# Fitting a minibinder to an MmcB-related protein

The target is a protein from Rhodobacterales related to the DNA repair protein MmcB, possibly a single domain of it.

Target sequence: MPDDRHDPFAHDGPDDRAPAPSDALAEALLCLAADQPEPRPGQVLARGVCRHLLSHGFVTVEELTPVQGLRVDVMALGPKGEVWVIECKSSRADYTSDRKWQGYLEWCDRFFWAVDEAFPSELLPAETGLIVADGYDAEILRLGPETKLAGARRKTVTQKFARHAALRAQALRDPGARLGW

The starting binder has 70 residues: DVLERIERALDDGDLDADEYYAVRALYRLERLARRRGRDPDAYVEYISKAFPPNPEFWAKIQRLLDEIEA

The two are predicted to dock like this:
Amino acid sequence: MPDDRHDPFAHDGPDDRAPAPSDALAEALLCLAADQPEPRPGQVLARGVCRHLLSHGFVTVEELTPVQGLRVDVMALGPKGEVWVIECKSSRADYTSDRKWQGYLEWCDRFFWAVDEAFPSELLPAETGLIVADGYDAEILRLGPETKLAGARRKTVTQKFARHAALRAQALRDPGARLGW
Amino acid sequence: DVLERIERALDDGDLDADEYYAVRALYRLERLARRRGRDPDAYVEYISKAFPPNPEFWAKIQRLLDEIEA
Repeated sequence: MPDDRHDPFAHDGPDDRAPAPSDALAEALLCLAADQPEPRPGQVLARGVCRHLLSHGFVTVEELTPVQGLRVDVMALGPKGEVWVIECKSSRADYTSDRKWQGYLEWCDRFFWAVDEAFPSELLPAETGLIVADGYDAEILRLGPETKLAGARRKTVTQKFARHAALRAQALRDPGARLGW
Repeated sequence: DVLERIERALDDGDLDADEYYAVRALYRLERLARRRGRDPDAYVEYISKAFPPNPEFWAKIQRLLDEIEA
């Protein structure tokens, strides 16, 4: 049942087990049991997006700032140098209060909204990509238009991606080695 | 299997990138809905709303998936 093994939605072919529903409950219980704040709805979506994009060979970072004043929820880097930006929206109010999203278009080859099944996705601009996600997986429903980054900007954003990922990896590996910055 | 046929259809040029992702999404969401005991037609309706006023696109995607599954 190989298709289920890679893809959290596609568990072991005829394996009809829904680790996804029990995983969501287990995750919520672990957050409560660990006395941690519950993840924000957008952080839950970002996890599913990142998991899914890995199956397509895209690696991701969260909360990168490609330019001052513009923080992206997820930036994904593809195997051929593709740069995608994904903004996670959990509610109509979350979407309607975002007045900066058009600026993301200058920092990616493709731009996507990521929303859950309950989001009124018809509110989203038609000329954008769309991903439906939960905390465990996602599906790309449409790519939206592609506007390839100029080479200089691609180099800049790729360097920022790499530095951001490396700093996060070091913080996870050695949280006690606070850099003297 | 069906996911492998979808990948091959992209490689062979029978699907463009938009069609590839939509076909793959429809297949996987239908299987997820069945696994969770939910109505797959509700997922198809949701997907149709996500592509603003283009029901012809989703009708095409359904036909493409049916052909791949045949």

The target site combines strand residues, including Trp84, Val132 and Ala138 through Arg142, with helical His52, His56 and Ser121 and the loop acids Glu117, Asp134 and Asp137.

All structures and outcomes here are computed, and none has been checked by experiment. Each candidate carries substitutions in the binder and is compared with the reference, the best design so far. The first reference, our starting binder, has no reliable pose on the target.

## 1. A22G

A22G, in helix 2, is predicted to bind worse. Neither version docks convincingly, so contacts offer no explanation, though glycine's flexibility generally weakens helices.

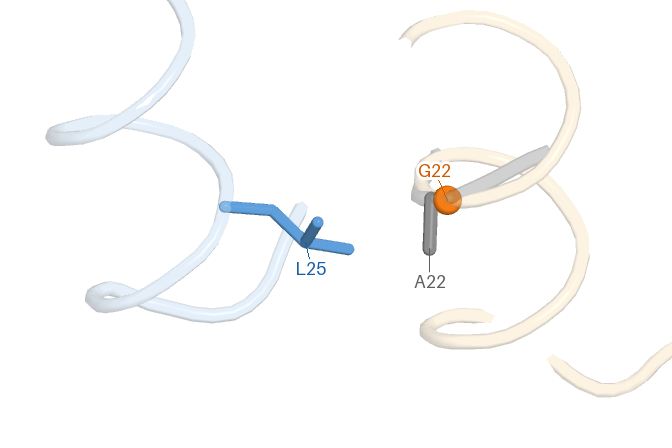
A22G near target Leu25, with the old binder overlaid on the new pose; close-ups show old side chains gray, new ones orange and target residues blue. These views use one predicted model apiece and draw its polar contacts as dashes; the text counts only contacts that most of the models share.

## 2. R31Q

R31Q gives a poorer predicted binder. It removes a positive charge from helix 2, but with the pose still uncertain we cannot trace the effect to a contact.

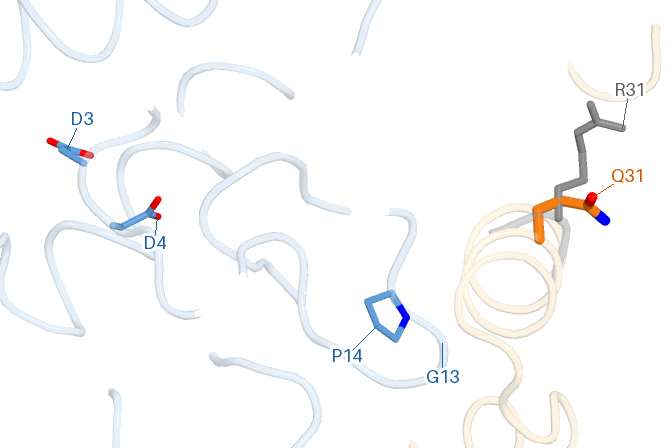
R31Q with target Asp3, Asp4, Gly13 and Pro14.

## 3. E7R and L32K

Together, E7R and L32K are predicted to stabilize the complex, and this candidate becomes the reference. A defined pose emerges, in which Lys32 on helix 2 forms a salt bridge with target Asp134. Arg7, on helix 1, makes no consistent contact. Both substitutions add positive charge, which plausibly suits an acidic site, but their contributions cannot be separated.

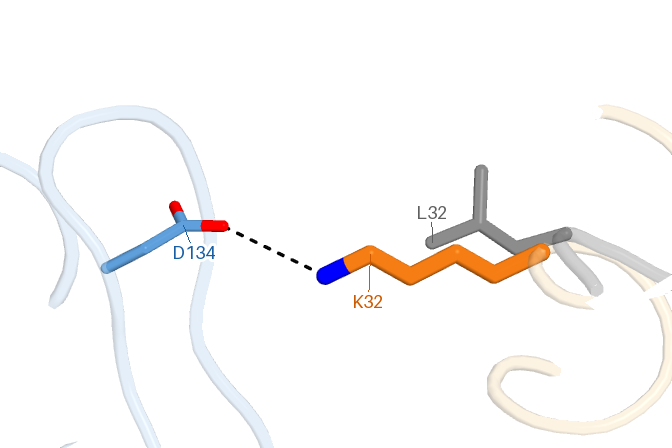
L32K and target Asp134, with the old binder overlaid on the new pose.

## 4. L10R and F51H

The predicted effect of L10R with F51H is positive, and both are kept. Position 10, in helix 1, stays clear of the target. On helix 3, Phe51 rests against target Leu141, whereas His51 hydrogen-bonds to that residue's backbone and leans on target Arg142. A ring that can also hydrogen-bond may suit this strand better, although L10R could contribute indirectly.

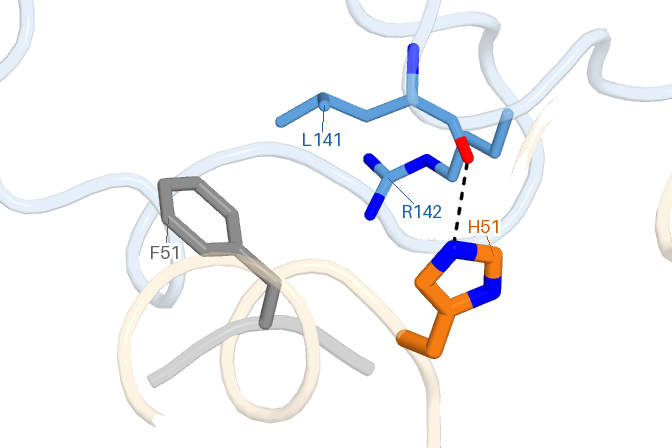
F51H beside target Leu141 and Arg142, with the old binder overlaid on the new pose.

## 5. A22G and R28Y

Combining A22G and R28Y in helix 2 is predicted to destabilize the complex severely. The binder no longer settles into a dependable pose. In the reference, Ala22 only grazes target Leu141, but Arg28 forms salt bridges with target Asp137 and Glu139, which neutral tyrosine cannot replace. That loss is a likely cause, though A22G was also unfavorable alone.

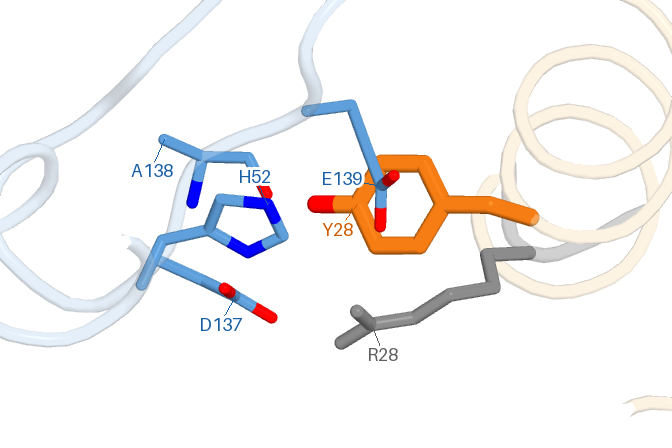
R28Y near target His52, Asp137 and Glu139, with the variant overlaid on the earlier pose.

## 6. R24E

R24E, in helix 2, yields a better predicted binder and the next reference. Arg24 lies against target His56, hydrogen-bonds to it and forms a salt bridge with target Glu139. Glu24 keeps a hydrogen bond to the histidine but puts a negative charge near Glu139. Trading attraction for apparent repulsion should cost something, so these contacts do not explain the gain.

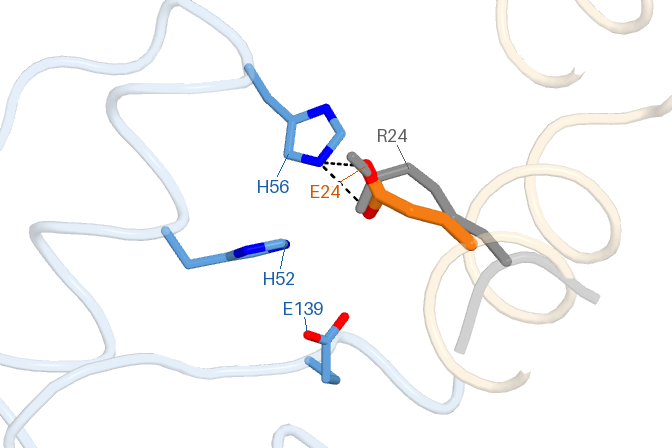
R24E with target His52, His56 and Glu139.

## 7. P52A

P52A is predicted to bind better and is carried forward. This loop proline only brushes target Arg142, and alanine has no lasting contact. Elsewhere, binder Ile47 comes to rest on target Leu141, while binder Arg36 loses its salt bridge to target Asp134. A less constrained loop may let helix 3 sit more comfortably.

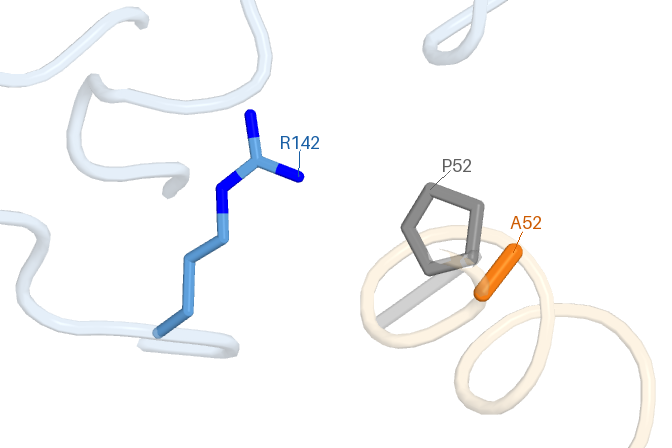
P52A beside target Arg142.

## 8. Y20F and Y21T

For Y20F with Y21T, both in helix 2, the predicted effect is negative. Tyr20 lies against target His56, but phenylalanine does not hold that contact. Tyr21 spans target His56, Trp84, Ile140 and Leu143; the shorter threonine keeps the last two and touches Arg142. Binder Glu24 also loses its hydrogen bond to His56. Withdrawal from this histidine probably matters, though neither substitution is tested alone.

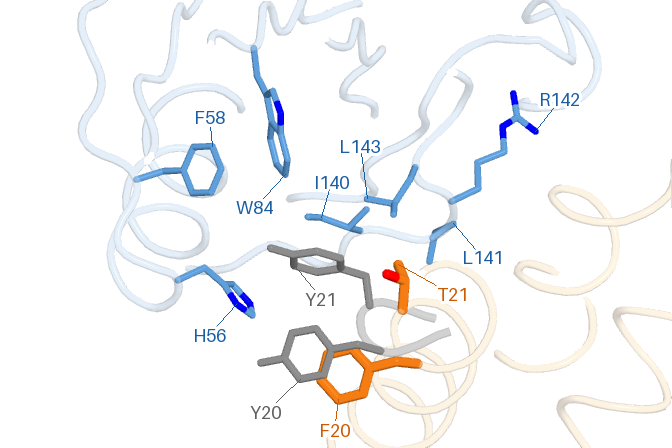
Y21T and Y20F with target His56, Trp84, Ile140, Arg142 and Leu143.

## 9. E24S

E24S is predicted to destabilize the complex. Serine removes the negative charge near target Glu139, which it scarcely touches, but gives up the hydrogen bond to target His56. Binder Ala25 moves against Glu139. Reaching the histidine seems to count for more than relieving the repulsion.

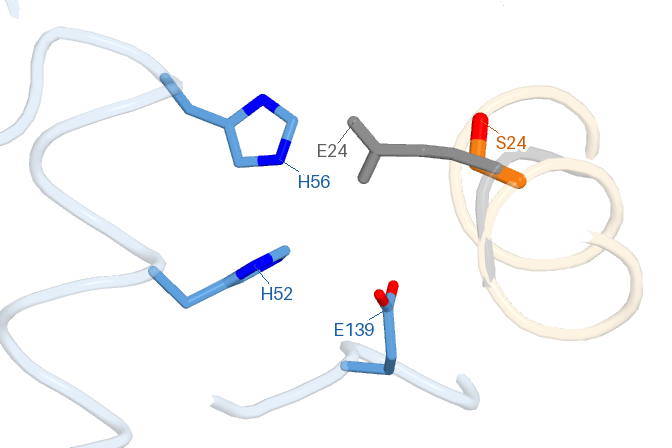
E24S with target His52, His56 and Glu139.

## 10. A25K and R28W

A25K with R28W makes a far poorer predicted binder. No reliable pose survives. Ala25, on helix 2, sits just off target Glu139, Ile140 and Leu141, where lysine may not fit. Tryptophan cannot reproduce the salt bridges from Arg28 to target Asp137 and Glu139. This is another collapse on replacing Arg28, again confounded by a second substitution.

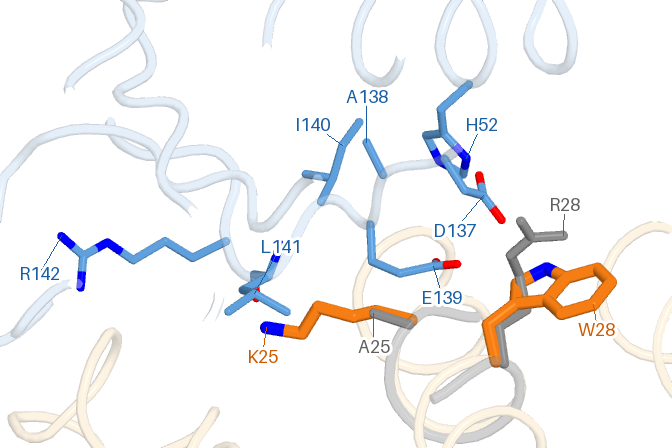
R28W and A25K near target Asp137, Glu139, Ile140 and Leu141, with the variant overlaid on the earlier pose.

## 11. Y20W and E24S

The candidate carrying Y20W and E24S is predicted to bind worse. Tryptophan preserves the tyrosine's packing against target His56, but serine again drops the hydrogen bond. Target Asp137 switches from binder Arg28 to Lys32, and binder Ala50 and His51 lose packing against the target strand. Since E24S is unfavorable alone, tryptophan need not be at fault.

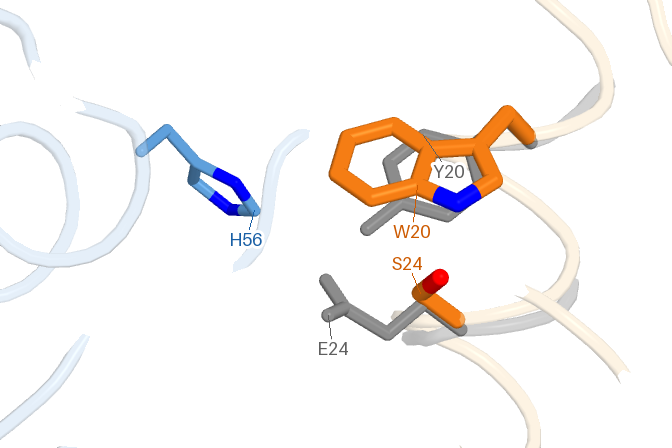
E24S and Y20W beside target His56, with the old binder overlaid on the new pose.

## 12. L29F and A50L

L29F with A50L leaves predicted binding about the same, so the reference stands. On helix 2, Leu29 contacts target Glu139, and the larger phenylalanine also reaches Val132 and Leu141. On helix 3, Ala50 packs against target Leu141 and makes a backbone hydrogen bond to Arg142; leucine instead meets target Ala118. The pose shifts, and binder Arg36 gains salt bridges to target Glu117 and Asp134. Gains and losses appear to cancel.

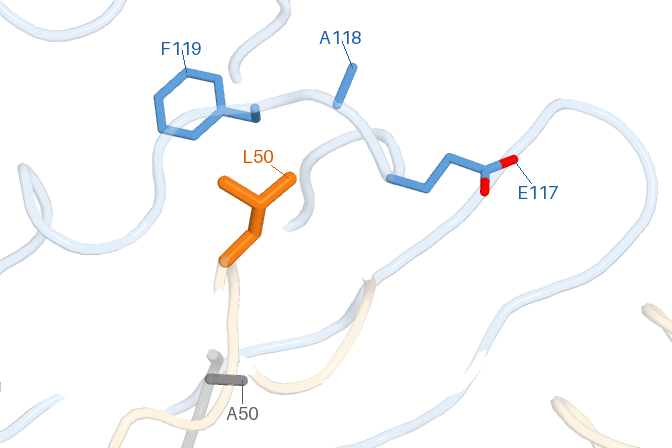
A50L with target Glu117, Ala118 and Phe119, with the old binder overlaid on the new pose.

## 13. L29H

L29H has a strongly negative predicted effect. Where leucine packs against target Glu139, histidine only skims that residue and Glu117. Binder Arg28 loses its salt bridge to Glu139, which Lys32 takes up, and binder Ala50 leaves target Leu141. Since phenylalanine was tolerated alongside A50L, polarity is a likelier problem than ring size.

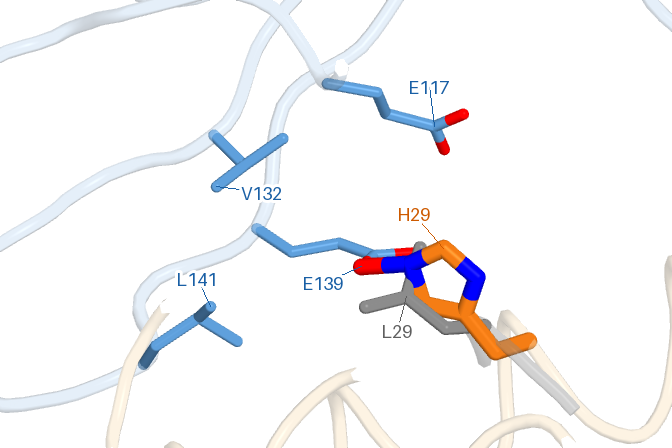
L29H with target Glu117, Val132, Glu139 and Leu141.

## 14. A22V and E24D

A22V and E24D together are predicted to destabilize the complex. Valine, like alanine, makes only glancing contact with the target strand. Aspartate keeps the hydrogen bond to target His56 and packs against it, but binder Arg28 loses its salt bridges to target Asp137 and Glu139. New bridges, from binder Lys32 to Asp137 and binder Asp18 to target Arg110, apparently do not compensate. The shorter acid or valine's poor helix preference could be responsible.

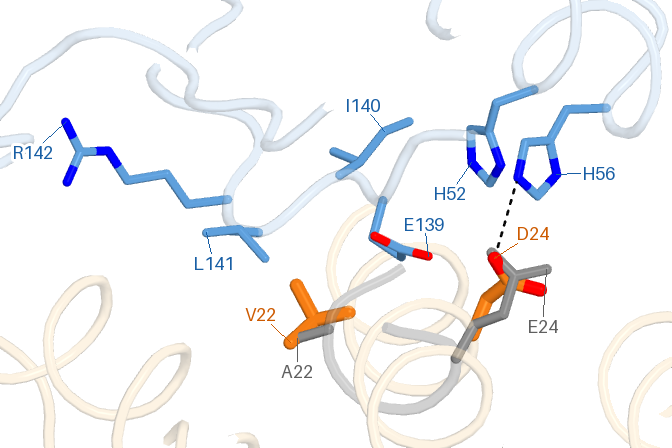
E24D and A22V with target His56, Glu139, Ile140, Leu141 and Arg142.

## 15. E67R

E67R is predicted to stabilize the complex and is retained. Neither side chain at this helix 4 position engages the target, yet the pose shifts. Binder Arg28 gains packing against target His52, while binder Ile47 meets target Glu117 and His51 hydrogen-bonds to its backbone. Binder Tyr46 releases target Glu117, Val132 and Leu141. The effect is presumably indirect, perhaps through overall charge.

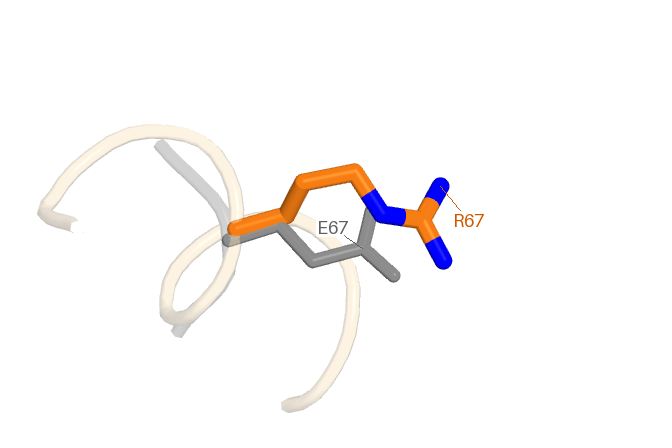
E67R, with the old binder overlaid on the new pose and no target residue close enough to show.

## What this target wants

The best design carries E7R, L10R, R24E, L32K, F51H, P52A and E67R. It has a confidently modelled interface and is a far better predicted binder than the start.

Final sequence: DVLERIRRARDDGDLDADEYYAVEALYRLERKARRRGRDPDAYVEYISKAHAPNPEFWAKIQRLLDRIEA

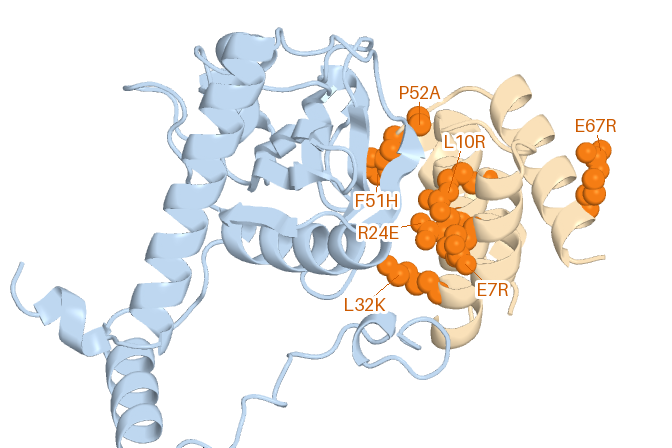
The final complex, with the target pale blue, the binder pale orange and substituted side chains as orange spheres.

The predictions favor a helix 2 with two distinct ends. At one, binder Tyr20 and Glu24 hydrogen-bond to target His56, while Tyr21 covers target His56, Trp84, Ile140 and Leu143. At the other, long basic side chains meet the target's acids: Arg28 pairs with Glu139, Lys32 with Asp137, and Arg36 with Glu117 and Asp134. Between them, the models favor alanine at 22 and 25 and a nonpolar residue at 29.

On helix 3, binder Tyr43 and Ile47 engage target Glu117. His51 supplies a polar ring that hydrogen-bonds to target Ser121 and the Glu117 backbone while packing against Val132 and Leu141. Binder Trp58, on helix 4, adds nonpolar cover for Leu141. Alanine is preferred to proline at binder position 52, and added positive charge away from the interface accompanies several predicted gains.

The predictions argue against glycine at 22, serine at 24 and histidine at 29. With less certainty, because they were tested only in pairs, they also disfavor aromatic replacements for Arg28, lysine at 25 and a small side chain at 21.